# A nanobody against a bacterial anti-sigma factor antagonist

The target is a bacterial anti-sigma factor antagonist.

Target sequence: MRNSLKGVRMEVIEKKQDGICILTLSGRLDANSSEEFREKILQIIEDGAKKVILDCENLNYISSAGLRVVLEATKEIKRHEGKIMLCALQDYIKEVFEVAKFDAFLPIGGSVEGALKEF

Starting nanobody, numbered sequentially along the chain: ELQLVESGGGLVQAGGSLTVSCAASGFTFEGFVDHWSRQAPGKERELVATIFDDGFELYADTVKGRFTISRDNAKNTLYLQMNSLKPEDTAMYYCARYRFDPFVKKYWGQGTQVTVSG

Backbone model:
Amino acid sequence: MRNSLKGVRMEVIEKKQDGICILTLSGRLDANSSEEFREKILQIIEDGAKKVILDCENLNYISSAGLRVVLEATKEIKRHEGKIMLCALQDYIKEVFEVAKFDAFLPIGGSVEGALKEF
Amino acid sequence: ELQLVESGGGLVQAGGSLTVSCAASGFTFEGFVDHWSRQAPGKERELVATIFDDGFELYADTVKGRFTISRDNAKNTLYLQMNSLKPEDTAMYYCARYRFDPFVKKYWGQGTQVTVSG
């Protein structure tokens, strides 16, 4: 059987702007995609990134496993005196963070442009 | 339907310790996250501690190092051990569980009062 390349996957596109690492997340951050994302985000932090934006405009779903990775990365970057900010959350996903009160652990912004001004 | 019942609250002197419990019944799903939150008189409810189904824990800065969240899956019970209590920890304490699949839904109990004197 072919590996998990088919099916819904999460794509992460990395770029840097003014010392800020912008990760554009597309698709589903779920049990199938969470470990790969975890490895990428933690490596970015280990490599010294201190200002990270997760651009979530095209993030269509997040599970408890995905949420756990985001919060783990938030905890890890804070240990390195850095900051992660989420932005452009779709309404459903924004509700997940707000209902569960996880906005207490990380900043959530409306847009990448706005988030860039807050670093 | 999932029901959550908190217990173990009471009056304790500053510097003391107390454990509150949250018994869960009616559970039939996976992929959940458990919280303790609290609400002091005249204040907004605030998140105190979180534990994921894999044991990953997060704490509010105001309680870090003093409080410990835990879960006993065999008993379907969530705990919050509170040490070095301060008068500002006085609040109604609520447990909650969040199911995320297929959509987020919150379940929570009626709370248990913790009062720290002195």
């Amino acid at each position: 059987m072919r590996n998990s390349l088919k099916g819904v996957r999460m794509e992460v596109i990395e770029k840097k702007q003014d010392g800020i690492c912008i990760l554009t997340l597309s698709g589903r951050l779920d049990a199938n995609s969470s470990e790969e994302f975890r490895e990428k985000i933690l490596q970015i932090i280990e490599d010294g990134a201190k200002k990270v934006i997760l651009d979530c405009e095209n993030l269509n779903y997040i599970s408890s496993a995905g949420l756990r990775v985001v919060l783990e990365a938030t905890k890890e970057i804070k240990r390195h005196e850095g900051k992660i900010m989420l932005c452009a959350l779709q309404d459903y996903i924004k509700e997940v963070f707000e209902v569960a009160k996880f906005d207490a652990f990380l900043p959530i912004g409306g847009s990448v442009e706005g988030a860039l001004k807050e670093f | 339907e999932l029901q959550l019942v908190e217990s173990g609250g009471g009056l304790v002197q500053a510097g003391g310790s107390l454990t509150v419990s949250c018994a869960a019944s009616g559970f039939t799903f996976e992929g959940f996250v458990d919280h303790w939150s609290r609400q002091a008189p005249g204040k907004e409810r605030e998140l105190v501690a979180t534990i994921f189904d894999d044991g990953f824990e997060l704490y509010a800065d105001t309680v870090k190092g003093r409080f410990t969240i835990s879960r006993d899956n065999a008993k379907n019970t969530l705990y919050l051990q509170m040490n070095s209590l301060k008068p500002e920890d006085t609040a109604m304490y609520y447990c909650a569980r969040y199911r995320f699949d297929p959509f987020v839904k919150k379940y929570w109990g009626q709370g248990t009062q913790v009062t720290v004197s002195g």

However plausible they look, all structures and binding effects here are computed predictions, not measurements.

## CDR2 and CDR3 on the helical face

The first variant carries L58M in CDR2 and K106V in CDR3, and it scores above the starting design. Methionine keeps the leucine's contacts with target L71 and F105 but gives up K75, while valine rests on target V99 as the lysine did. The binder's Y98 loses its hydrogen bond to the backbone of target V99. A nonpolar neighbour may suit V99 better than a charged one, though either mutation could account for the gain. Both are carried forward.

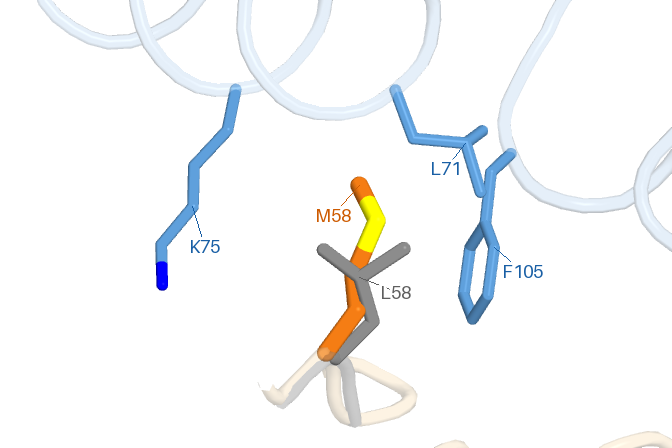
L58M beside target L71, K75 and F105, with the old side chain in gray, the new one in orange and target residues in blue. Throughout, dashed lines are the polar contacts of just the one model drawn; the text counts only contacts that most of the models share.

M58I with F100T scores about level with the best design so far and is not kept. Isoleucine covers target L71 and F105 just as methionine does. Threonine cannot reach target L67 as the phenyl ring did, but it retains S63 and V96 and forms hydrogen bonds with the S64 backbone and with Y92. These may make up for the lost packing.

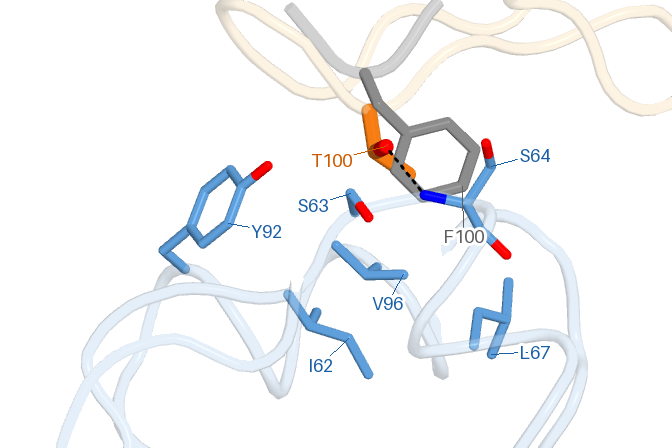
F100T among target S63, S64, L67, Y92 and V96.

Y98K and F100R together score far below the best design so far. The tyrosine lay against target V99 and A100, and the phenylalanine against target S63, S64, L67 and V96. The variant cannot be placed reliably on the target, so there are no new contacts to read. Presumably this uncharged, partly greasy surface is a poor home for two long cations.

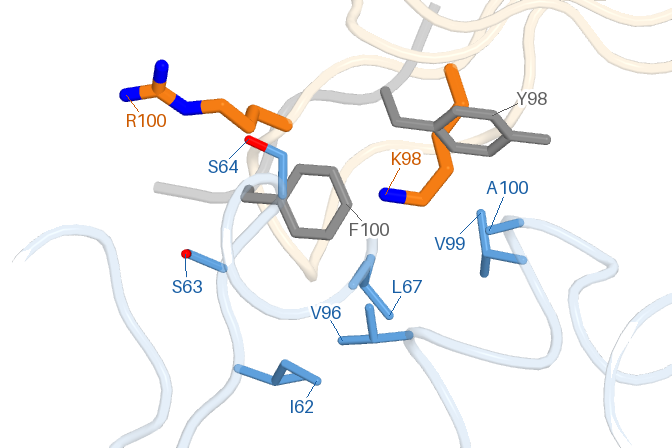
F100R and Y98K, with target S64, L67, V96, V99 and A100.

Pairing F56D with F100N gives a variant that scores far below the best design so far. The binder's F56 spans target R68, L71, E72 and K75, whereas aspartate holds only R68, albeit with a salt bridge. Asparagine hydrogen-bonds to target S64 but leaves L67 and V96. Nearby CDR3 residues pick up target Y61 and S63, while binder F52 slips off target L67. The new contacts seem insufficient to repay the loss of hydrophobic burial in both loops.

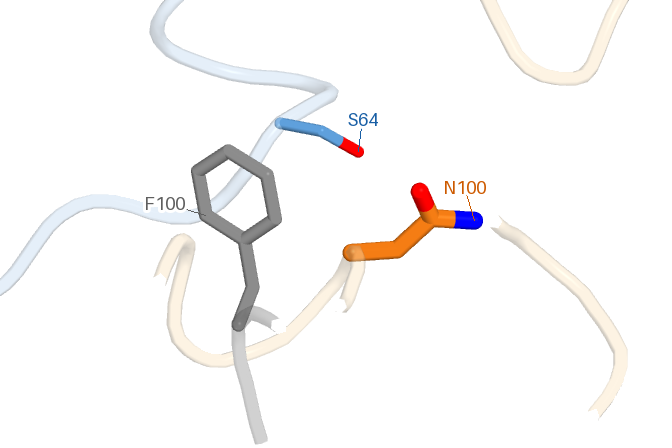
F100N at target S64, with the old binder laid onto the new pose.

With T50M and F100S, the design scores about the same as the best so far, and neither is retained. Methionine adds target L71 to the threonine's partners, F102 and F105. Serine exchanges packing on target L67 and V96 for hydrogen bonds to Y61 and S64. The binder's Y98 leaves target A100 for I62, S64 and V96, which suggests that a neighbour can fill some of the space the ring vacates.

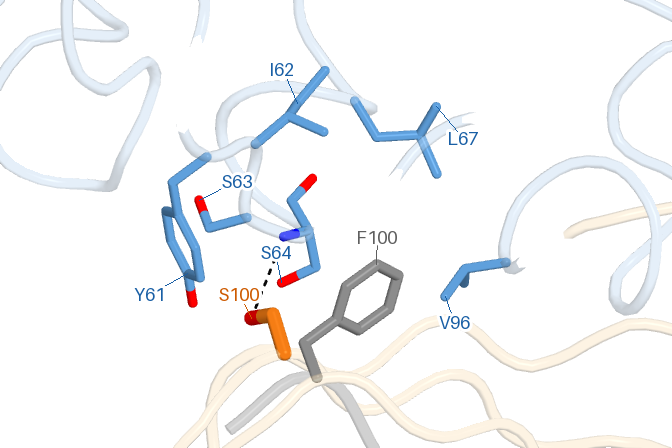
F100S with target Y61, I62, S63, S64, L67 and V96.

The CDR2 pair F52D and E57W scores far below the best design so far. Beforehand, F52 sits on target L67, R68 and L71, and E57 only grazes target K75. Afterwards, no dependable binding mode emerges. Putting a carboxylate against two leucines is the likelier problem, although the bulky tryptophan cannot be cleared.

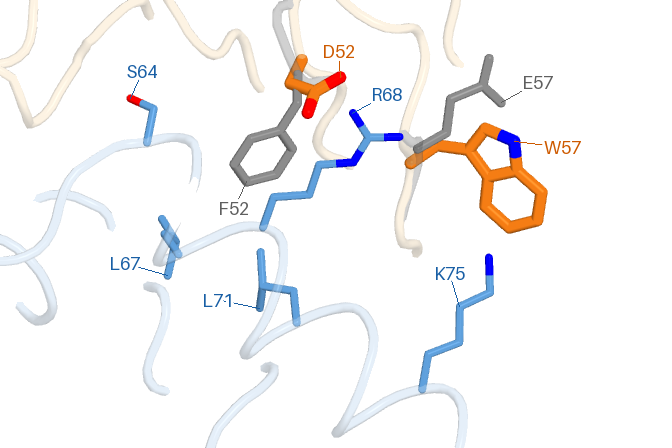
F52D and E57W, with target L67, R68, L71 and K75.

V33I in CDR1, combined with F100V, scores above the best design so far. Valine at 100 keeps target S63, S64 and V96 and lets go of L67. Position 33, previously packed against target S64, now only brushes S64, L67 and F102. Across the interface, binder M58 gains target T74 and K75, and the backbone of binder E57 hydrogen-bonds to K75. A compact nonpolar residue at 100 may let the whole nanobody seat better, but its share cannot be separated from the isoleucine's. Both mutations join L58M and K106V.

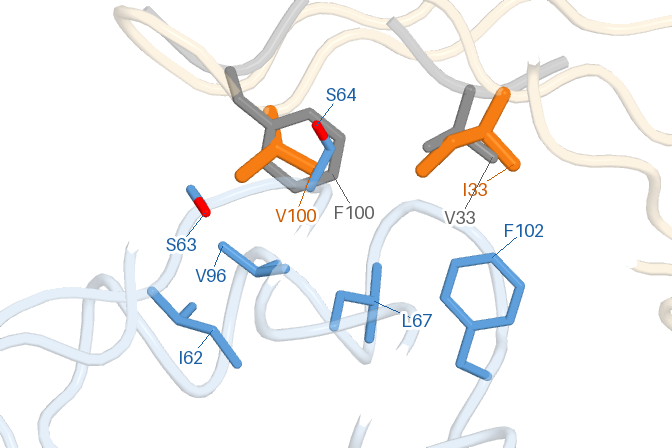
F100V and V33I near target S63, S64, L67, V96 and F102.

## The rim, by target V96 and K75

R99T plus V104P scores on a par with the new best design so far and is set aside. Binder position 99 has no lasting contact with the target as either residue. Proline keeps the valine's contact with target V96 and adds E95, while binder D101 loses a hydrogen bond to target S64. The small gain and loss may cancel.

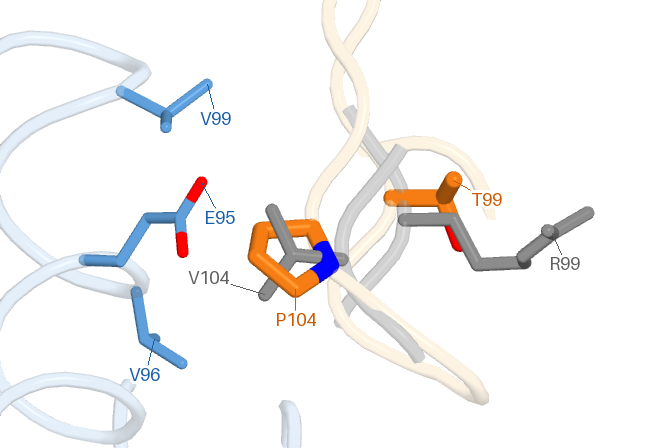
V104P and R99T, with target E95, V96 and V99.

E57T and K105S leave the score essentially unchanged and are not adopted. Position 57 bonds to target K75 through its backbone, which threonine does equally well, and neither lysine nor serine at 105 engages the target steadily. Neither of the original charges appears to be needed.

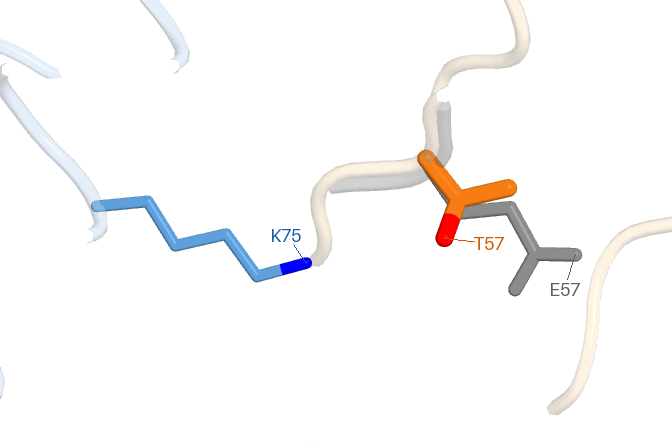
E57T beside target K75.

A variant with F56L and E57D also scores about level, so the best design so far stands. Leucine retains target R68 and E72 but loses the ring's packing on L71 and K75. Aspartate keeps the backbone hydrogen bond to target K75 and adds a salt bridge to it, and framework L47 picks up target A104. A smaller hydrophobe at 56 seems tolerable, at least with this help.

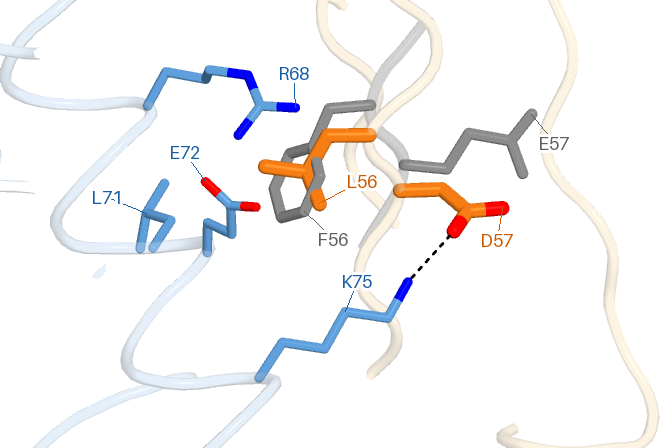
F56L and E57D along target R68, L71, E72 and K75.

## The core, from target L71 to S64

F56D, this time with V104Y, scores far below the best design so far. The aspartate holds none of the ring's contacts along the target helix from R68 to K75, and the tyrosine merely skims target V96, where valine packed. Binder E57 also loses its hydrogen bond to target K75. Since both variants containing D56 fare badly, while leucine is tolerated, I infer that this position needs a hydrophobic side chain.

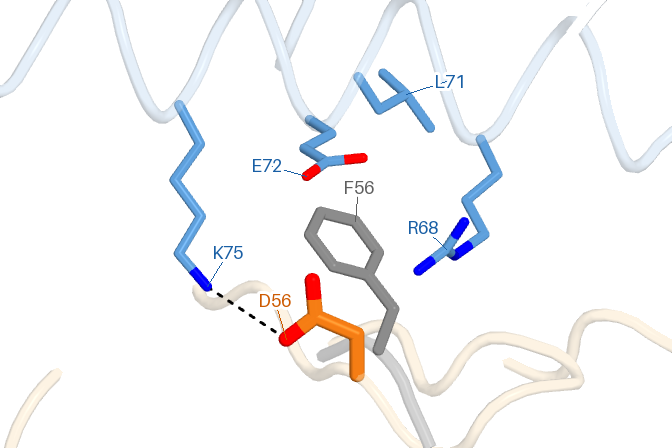
F56D with target R68, L71, E72 and K75.

Introducing M58E and V100L puts the score far below that of the best design so far. Glutamate forms a salt bridge with target K75 and still meets F105, but abandons the methionine's contacts with L71 and T74. Leucine keeps target V96 and reaches L67 at the expense of S63 and S64. Binder T50 also parts from target F102. A charge beside a hydrophobic patch is a plausible cost, though leucine may fit poorly too.

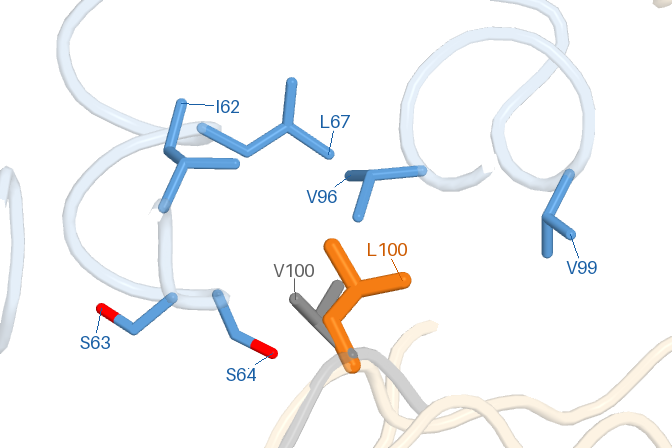
V100L among target S63, S64, L67 and V96.

D54I with V100D likewise scores far below the best design so far. Isoleucine gives up the aspartate's salt bridge to target R68 and finds no stable partner. The new D100 hydrogen-bonds to target S64 but no longer covers V96. The nanobody shifts, and although its D53 takes over the bridge to R68, its T50, F52 and M58 lose target F102, L67 and T74, respectively. Again, polar contacts do not seem to compensate for disrupted packing.

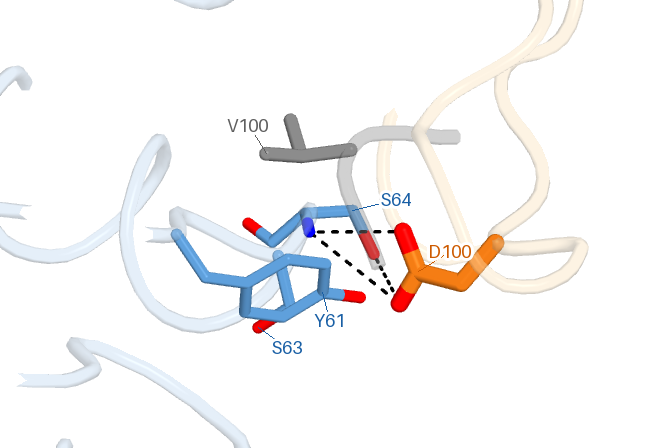
V100D near target Y61, S63 and S64, with the old binder laid onto the new pose.

F52S and Y59M score below the best design so far. Serine keeps only target R68, losing the ring's contacts with L67 and L71, although binder I33 now packs against L67. Position 59 is at the fringe of target F105 as either residue, so the missing ring at 52 is the more probable cause.

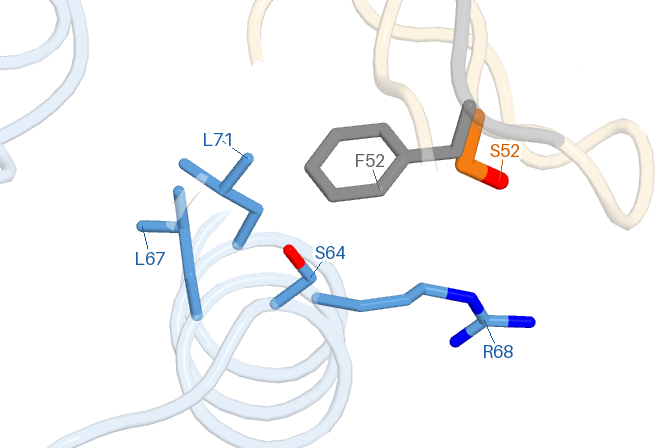
F52S beside target S64, L67, R68 and L71.

Combining V100Q with V106L also brings the score below that of the best design so far. Glutamine stays on target V96 and bonds to the I62 backbone, but loses the valine's packing on S63 and S64. Binder Y98 loses its hydrogen bond to the backbone of target V96. Leucine at 106 meets target V99 as before, which points tentatively to the longer, polar side chain at 100.

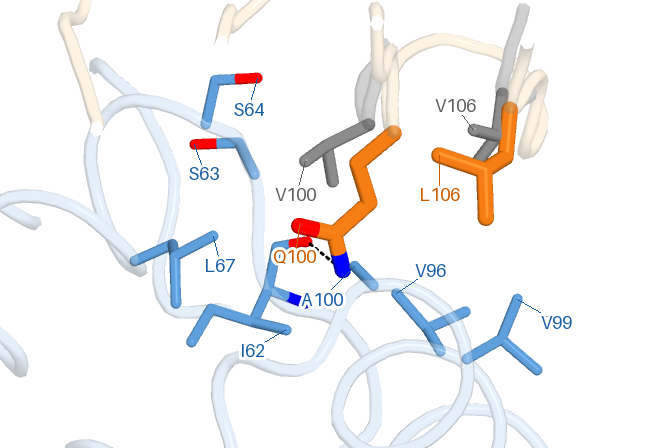
V100Q and V106L, with target I62, S63, S64, V96 and V99.

The F56W and Y98I variant scores roughly even with the best design so far and is not carried on. Tryptophan covers the same stretch as phenylalanine, target R68, L71, E72 and K75, consistent with a preference for a broad hydrophobic face. Isoleucine keeps target A100 but loses the tyrosine's hydrogen bond and its packing on V96, V99 and F102. Binder I33 gains target F102, and binder D61 forms a salt bridge with target K78, but the contacts do not fully explain why losing Y98 costs so little.

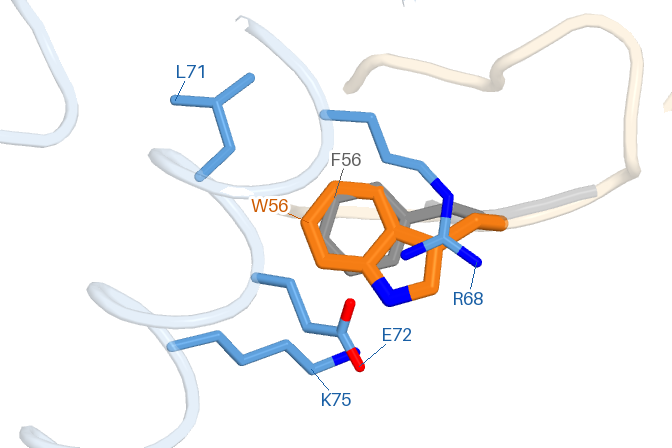
F56W along target R68, L71, E72 and K75.

## The CDR3 tip and the target's Y61 loop

F52P together with D101I scores far below the best design so far. It removes both the ring lying on target L67, R68 and L71 and the carboxylate that hydrogen-bonds to target Y61 and S64. The resulting complex is too uncertain to interpret. Proline could also distort CDR2, and every variant that replaces F52 has lost ground.

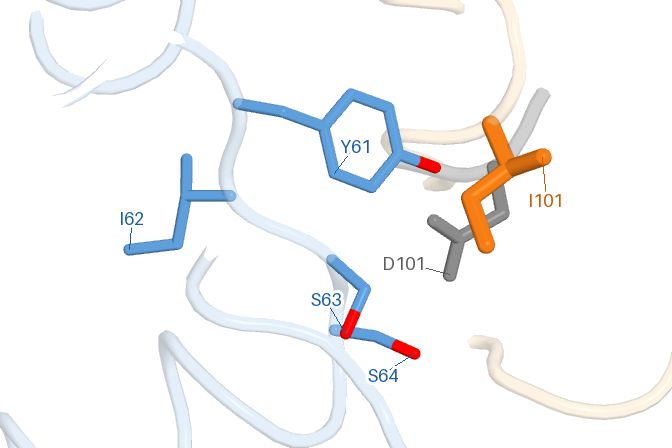
D101I with target Y61, I62, S63 and S64.

With D101R and P102G, the score stays close to that of the best design so far, and neither is kept. Arginine loses the aspartate's hydrogen bonds and makes only glancing contact with target Y61 and I62. Glycine, replacing a proline that hardly met target Y61, forms a main-chain hydrogen bond with target I62, and binder V100 makes another with target S64. A more flexible tip can apparently substitute backbone pairing for side-chain bonds.

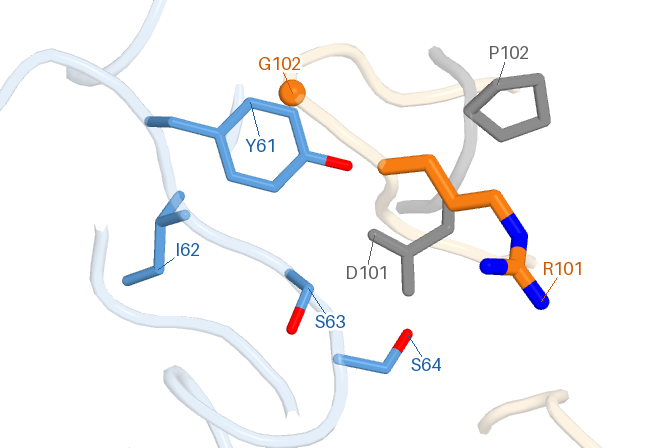
D101R and P102G along target Y61, I62, S63 and S64.

## The interface as a whole

The best design overall carries V33I, L58M, F100V and K106V. It scores far above the starting nanobody, and its interface is predicted with confidence.

Final sequence: ELQLVESGGGLVQAGGSLTVSCAASGFTFEGFIDHWSRQAPGKERELVATIFDDGFEMYADTVKGRFTISRDNAKNTLYLQMNSLKPEDTAMYYCARYRVDPFVKVYWGQGTQVTVSG

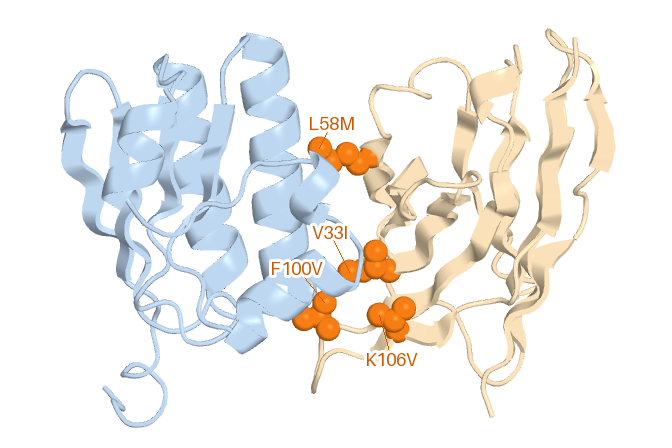
The final complex, with the target in pale blue, the binder in pale orange and the side chains that differ from the start as orange spheres.

The predictions favor a binder that covers the target's hydrophobic face, formed by L67, L71, V96, V99, F102 and F105. Because the mutations came in pairs, preferences at single positions remain inferences. In the binder's CDR2 they point to phenylalanine at 52, an aromatic or leucine at 56, and methionine or a similar aliphatic residue at 58. Binder L47 and T50 cover target F102 and F105, and D54 pairs with target R68 at the edge.

In CDR3, the predictions favor a compact, uncharged residue at 100: valine in the best design, with threonine and serine tolerated in place of the original phenylalanine. Binder Y98, V104 and V106 cover the target helix around V96 and V99, with isoleucine tolerated at 98 and proline at 104. The tip can hydrogen-bond to the target's Y61 to S64 segment through either D101 or its backbone, and the side chains at binder 57, 99 and 105 appear to matter little.

What the predictions disfavor is removing the ring at 52, placing charge at 52, 56, 58, 98 or 100, or using the larger polar side chains at 100. On this target, an added salt bridge or hydrogen bond is not expected to make up for extensive loss of hydrophobic packing.